Side-chain replacements in a minibinder against ribonuclease VapC

The binder covers a mixed surface on ribonuclease VapC from Actinomycetes, where hydrophobic side chains on helices lie among arginines and exposed loop backbone. It is a 63-residue minibinder with three helices. All structures here are predicted, and each effect on binding is a computed judgment of the modelled interface, with nothing measured.

Target sequence: MPTSGEPDDGDARLLLDTSAAIALVQPSHTKHEAVFRRVRGVRLGLAGHAAVETYSVLTRLPGAQRVSGPEAARIIRTNFPLTYALAAATAADAPDLLARRGIAGGAAYDGLVALAAAEAGLTLLTCDRRAVGTYAQFGVDLEIV

Starting design: MTEEEKREQRERERALSEAGPYDALLEAFAAWQAGDDEKYEREMKKYTEIMERVEAEFEARRR

A model of the two together, with the target as the first chain:
């Protein structure tokens, strides 16, 4: 029986949280260039909850920047093909996992992002320094832009 | 929202769709990931021109 290590010939992969995803897909974002250069040639996905959160943010942008639902879904599908969904068992256990680490309130959503990145075993790219404390509690490898 | 505000919102959404900014943006990103700097610059120029036009139209209507 083969080991759990599937062939991975070293292609670089990253998961993004919502902050990095928005920075990447909105050229007017102050962090756009930094994120855009960082991800060049890298295979990308959104970390769990970040997929729906990114959709929500894009469809609620003000004025001319608002993205329709179909276009937001297309942007997410096209730019983030490795988007990682939490396993069902982990999602069911998430409240206990969060509670054991003292994560509450709005930080719970950052905890869901961290759980997905940890489960996938991939580095998480973020522009949100406020979330770093929460992410660190799950042992996630972080890159902060 | 008033009926006028709803109509204006629909017009803005249609203008963005007809201008095609997200087609250009997605092509630019694909070119960037493939290392095709020339195509990236070309598609980003399209995106920028479309968005500037649409934003100017929204701004003019607000005045």
């Amino acid at each position: 029986m083969p080991t759990s290590g599937e062939p991975d010939d070293g292609d670089a992969r990253l998961l993004l949280d919502t902050s990095a995803a928005i920075a990447l897909v909105q050229p007017s974002h102050t962090k756009h260039e930094a994120v855009f250069r960082r991800v060049r040639g890298v295979r990308l996905g959104l970390a769990g909850h970040a997929a729906v959160e990114t959709y929500s943010v894009l469809t609620r942008l003000p004025g001319a920047q608002r993205v329709s639902g179909p276009e937001a879904a297309r942007i997410i599908r096209t730019n983030f093909p490795l988007t990682y969904a939490l396993a069902a068992a982990t999602a069911a256990d998430a409240p206990d996992l969060l509670a054991r680490r003292g994560i509450a309130g709005g930080a719970a959503y950052d905890g869901l992002v961290a759980l997905a990145a940890a489960e996938a075993g991939l580095t998480l790219l973020t522009c949100d320094r406020r979330a770093v404390g929460t992410y660190a509690q799950f042992g996630v490898d972080l890159e902060i832009v | 929202m008033t009926e006028e505000e709803k109509r204006e919102q629909r017009e803005r959404e249609r203008a963005l769709s007809e201008a095609g900014p997200y087609d250009a943006l997605l092509e630019a990103f694909a070119a960037w990931q493939a290392g095709d700097d020339e195509k990236y610059e070309r598609e980003m120029k399209k995106y920028t021109e479309i968005m500037e036009r649409v934003e100017a139209e929204f701004e003019a209507r607000r005045r």

Each mutant carries one replacement in the binder and is compared with the working design, the best one up to that point.

As a variant of the working design, R14E is predicted to bind about equally well. Neither side chain at this helix 1 position keeps a steady contact with the target, which probably explains why reversing the charge matters so little. R14 stays.

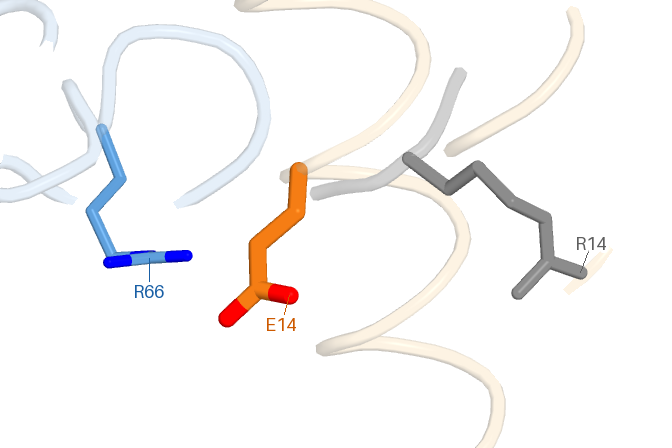
R14E near target R66, with the old binder overlaid on the new pose, the old side chain gray, the new one orange and target residues blue. Each close-up shows one of several predicted models, with close polar atoms joined by dashes; a bond that most other predictions lack is treated as absent in the text.

The computed call for L26A is that binding is sharply down. Leucine at this helix 2 position rests against target R74, I75 and T78, whereas the alanine mutant yields no reliable pose. Its contacts cannot be read, but a methyl group is presumably too small to fill the space. L26 is kept.

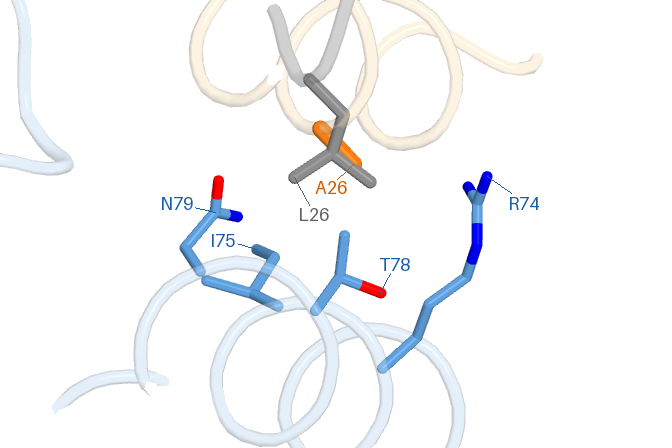
L26A with target R74, I75, T78 and N79.

With Y47F, predicted binding deteriorates. Both rings meet target P27 from helix 3, and the mutant even adds a hydrogen bond from the backbone of binder G35 to target R40. The contacts do not explain the cost of removing the hydroxyl. Y47 remains.

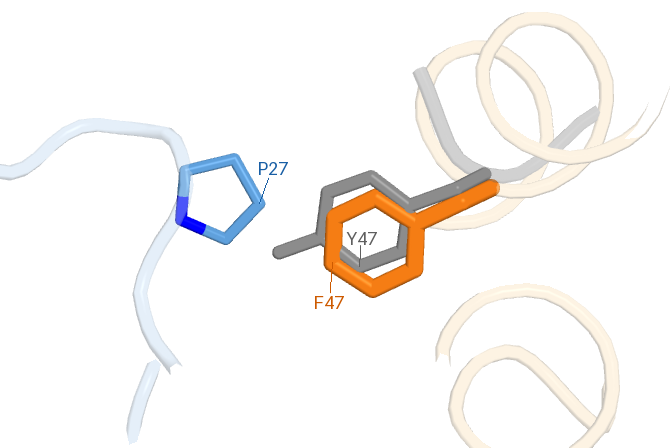
Y47F beside target P27.

L25W leaves the binder's modelled hold on the target tighter. Leucine on helix 2 reaches only target P27. Tryptophan keeps that contact, spreads across target L24, V25, H32 and F36, and hydrogen bonds to target N79. The broad indole, with its NH donor, seems to suit a mostly hydrophobic patch with a polar edge. L25W enters the working design.

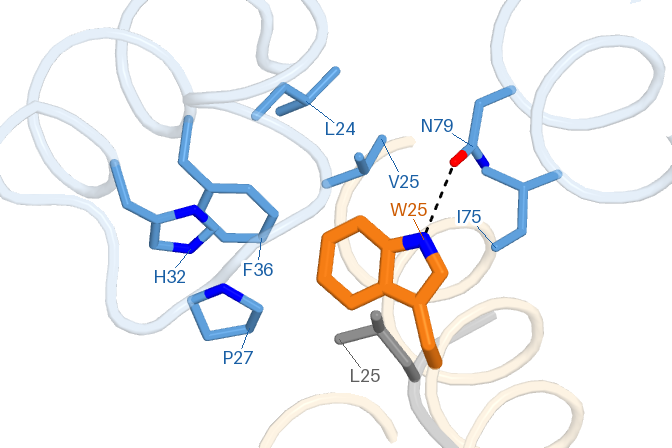
L25W among target L24, V25, P27, H32, F36 and N79.

In the S17T mutant, the predicted hold is essentially unchanged. Neither small hydroxyl side chain engages the target steadily from this spot on helix 1, so the added methyl appears to offer nothing. Serine stays.

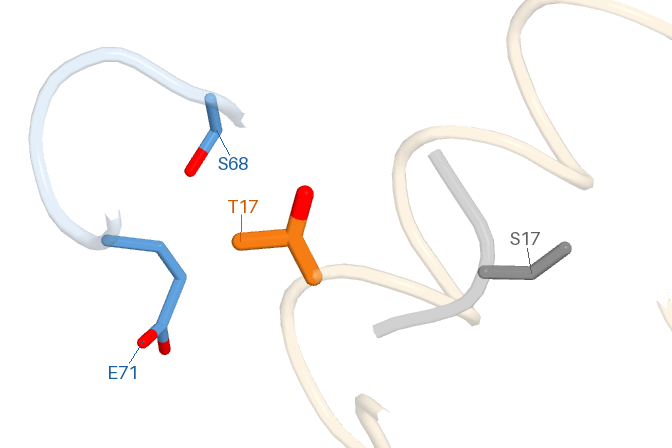
S17T near target S68 and E71, with the old binder overlaid on the new pose.

P21L is predicted to strengthen binding greatly. Neither residue, early in helix 2, has a steady target contact, so the effect looks indirect. On helix 1, binder Q9 gains a hydrogen bond to the backbone of target G63 and a contact with target R66, while binder R12 meets target A64. On helix 3, binder F58 leaves target G63 and A64. Removing proline's backbone constraint may let the helices settle differently against this loop. P21L is carried forward alongside L25W.

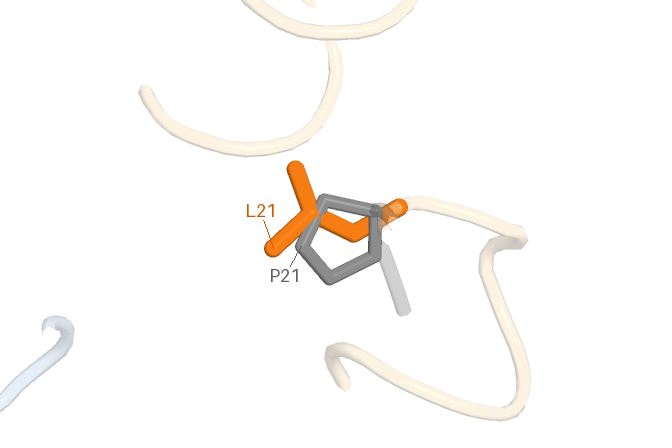
P21L, with no target residue close enough to be drawn.

Y47Q is expected to be a much weaker binder than the working design. Glutamine loses the ring's contact with target P27. Binder R12 and L16 also leave target A64, and gains elsewhere, including a salt bridge from binder E13 to target R66, do not compensate. Aromatic rings sit well against proline, which may explain this loss, though the phenylalanine result suggests that a ring alone is not enough. Y47 stays.

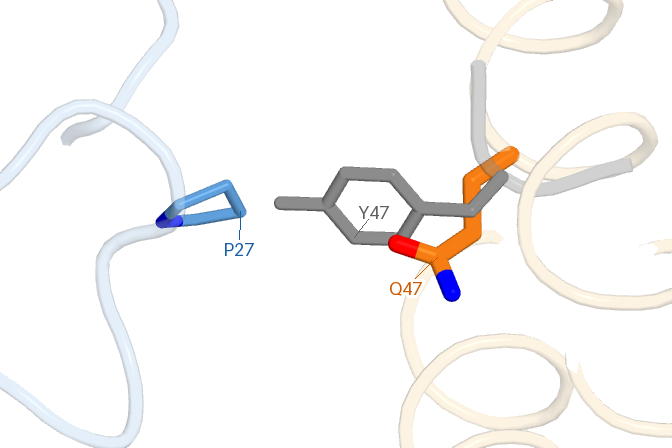
Y47Q beside target P27.

For W32R, the computed call is that binding is far down. Tryptophan on helix 2 lies against target F36, R37 and R40 and hydrogen bonds to the backbone of that F36. Arginine still touches the phenylalanine and forms a salt bridge with target E33, but gives up the rest and brings positive charge close to target R40. Lost ring surface and repulsion probably outweigh the new ion pair. W32 is retained.

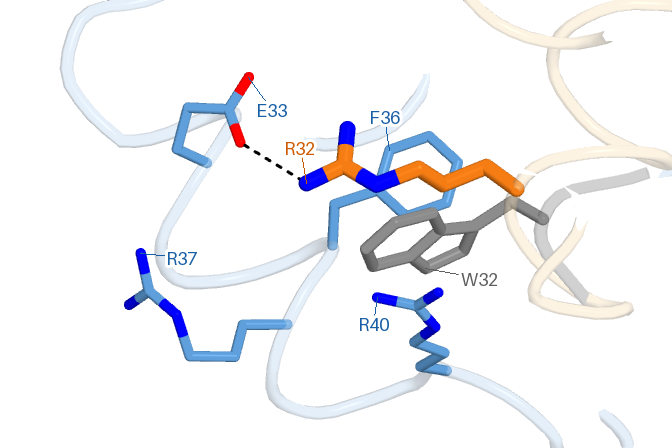
W32R with target E33, F36, R37 and R40.

With W25Y, predicted binding holds about steady. Tyrosine keeps the contact with target V25 and the hydrogen bond to target N79. It loses target P27 and H32, and trades packing against target L24 for a hydrogen bond to its backbone. An aromatic side chain able to bond with target N79 may be what matters, since both residues offer that and leucine does not. W25 stays.

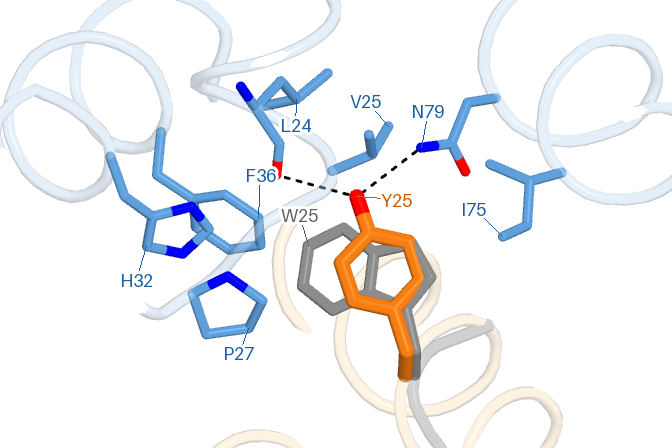
W25Y among target L24, V25, P27, H32 and N79.

E13R leaves the modelled hold looser. Glutamate on helix 1 touches target R66 and S68, while arginine retains only R66 and places like charges together. Binder Q9 and L16 also lose their contacts with this loop, suggesting that repulsion unsettles helix 1. E13 is kept.

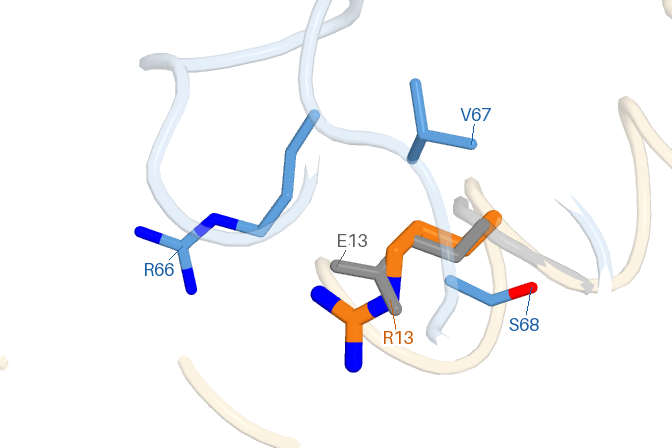
E13R beside target R66, V67 and S68.

In the L26Y mutant, the predicted hold is weaker. Tyrosine meets target R74, I75 and T78 as leucine does, and adds a hydrogen bond to the backbone of I75. However, binder W25 loses target L24, and binder F29 loses target V39 and L44. The larger ring may shift its neighbors, so leucine looks a better size than either tyrosine or alanine. L26 remains.

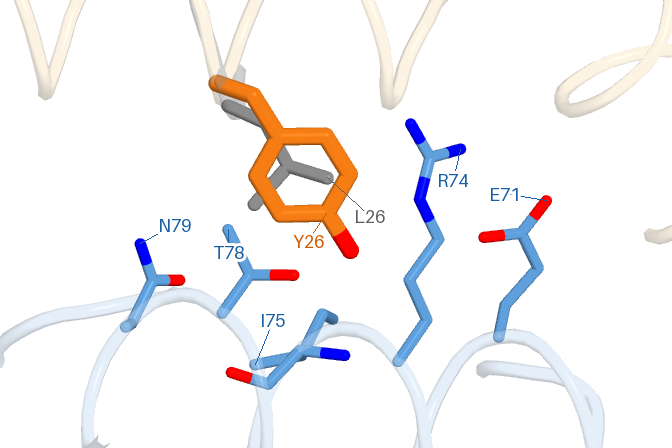
L26Y with target R74, I75, T78 and N79.

F29N is predicted to weaken binding severely. From helix 2, phenylalanine fits among target L24, F36, V39, L44 and N79. Asparagine touches only F36 and hydrogen bonds to N79, while binder W25 loses its own bond to that residue. Binder L26 and Q33 lose contacts too. A small amide probably leaves this hydrophobic pocket underfilled. F29 stays.

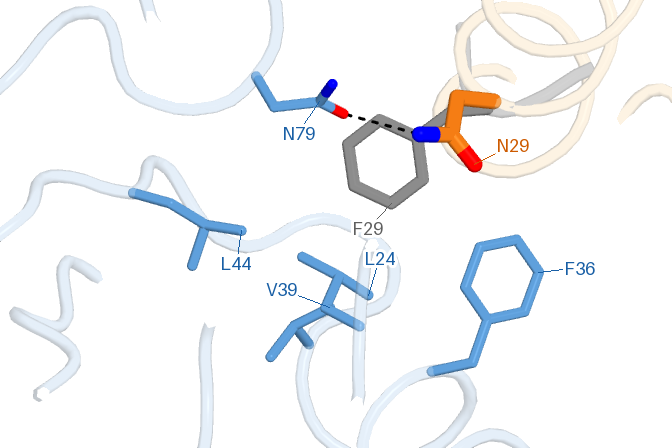
F29N among target L24, F36, V39, L44 and N79.

As a variant of the working design, S17Y is a weaker binder in the prediction. Unlike in the pose before P21L, binder S17 now hydrogen bonds to target E71. Tyrosine touches that glutamate without making the bond, and binder Y22 loses target I75. The position seems to favor a small hydroxyl side chain, consistent with the earlier tolerance of threonine. S17 is retained.

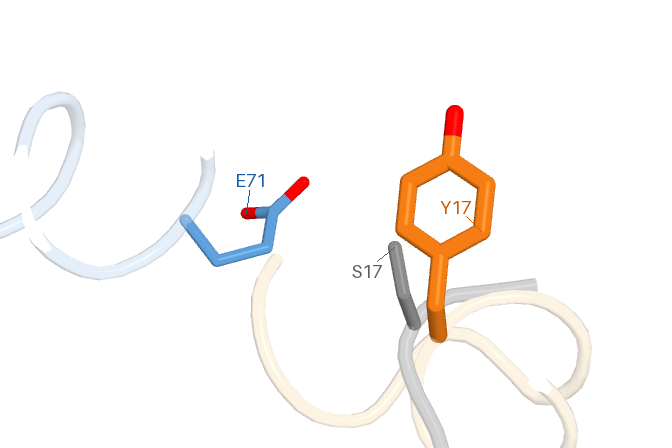
S17Y beside target E71.

The computed call for Q33I is that binding is down. Glutamine on helix 2 hydrogen bonds to the backbone of target V39, G41 and V42 and touches target R40. Isoleucine contacts V39 and makes a backbone-to-backbone bond with G41, but its side chain cannot hydrogen bond. The exposed target backbone likely needs the amide as a partner. Q33 stays.

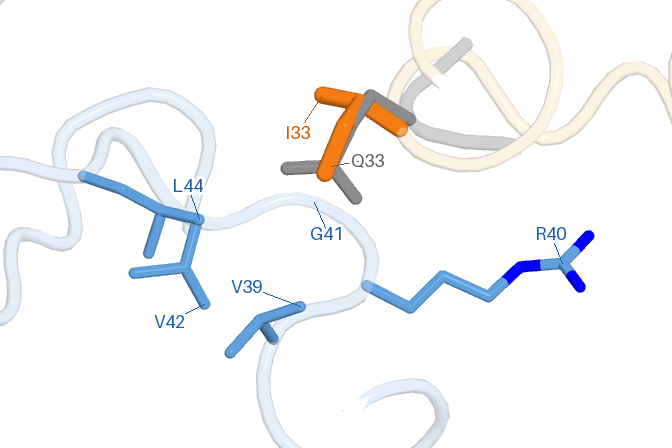
Q33I with target V39, R40, G41 and V42.

With Y22L, predicted binding deteriorates. Tyrosine on helix 2 spans target V67, E71 and I75. Leucine keeps the latter pair but exchanges V67 for target R74, while binder S17 loses packing against target E71 and binder L26 leaves target I75. The shorter side chain appears less able to bridge loop and helix. Y22 is kept.

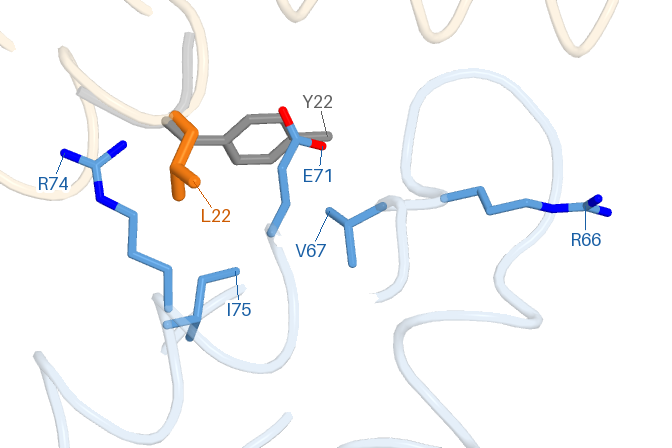
Y22L with target V67, E71, R74 and I75.

Y22E leaves the modelled hold far looser. Glutamate loses target V67 and I75 and sets its negative charge beside target E71. Repulsion on top of lost hydrophobic contact would explain why it fares worse than leucine. Y22 stays.

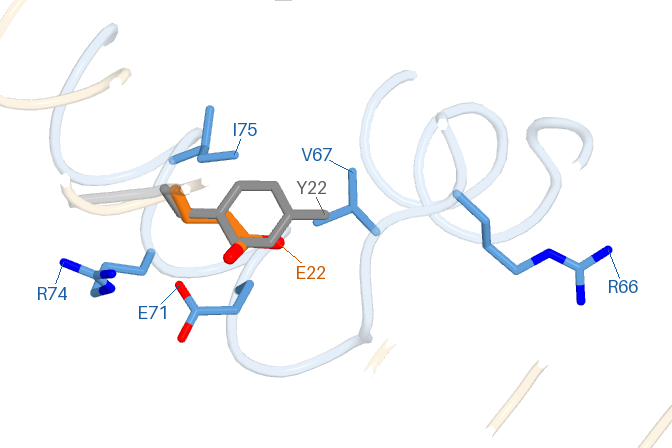
Y22E with target V67, E71 and I75.

The best design overall carries L25W and P21L. It has a confidently modelled interface and is predicted to bind far better than the starting design.

Final design: MTEEEKREQRERERALSEAGLYDAWLEAFAAWQAGDDEKYEREMKKYTEIMERVEAEFEARRR

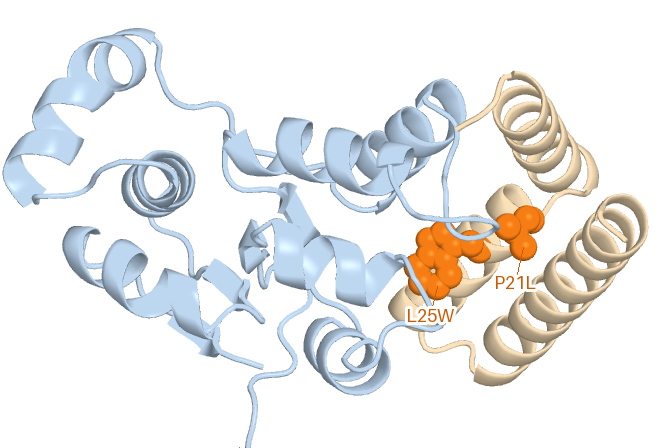
The final complex, with the target pale blue, the binder pale orange and the L25W and P21L side chains as orange spheres.

The predictions favor an interface carried by binder helix 2: tyrosine at 22, tryptophan or tyrosine at 25 to reach target N79, leucine at 26, phenylalanine in the hydrophobic pocket at 29, tryptophan at 32, and glutamine at 33 to pair with target backbone. In support, they favor glutamate at binder position 13 near target R66, a small hydroxyl at 17 near target E71, and tyrosine at 47 against target P27. Leucine is preferred to proline at binder position 21, apparently through an indirect effect. They argue against shrinking the large hydrophobic side chains, adding bulk at binder positions 17 or 26, removing the amide at 33, and placing like charges beside target R40, R66 or E71.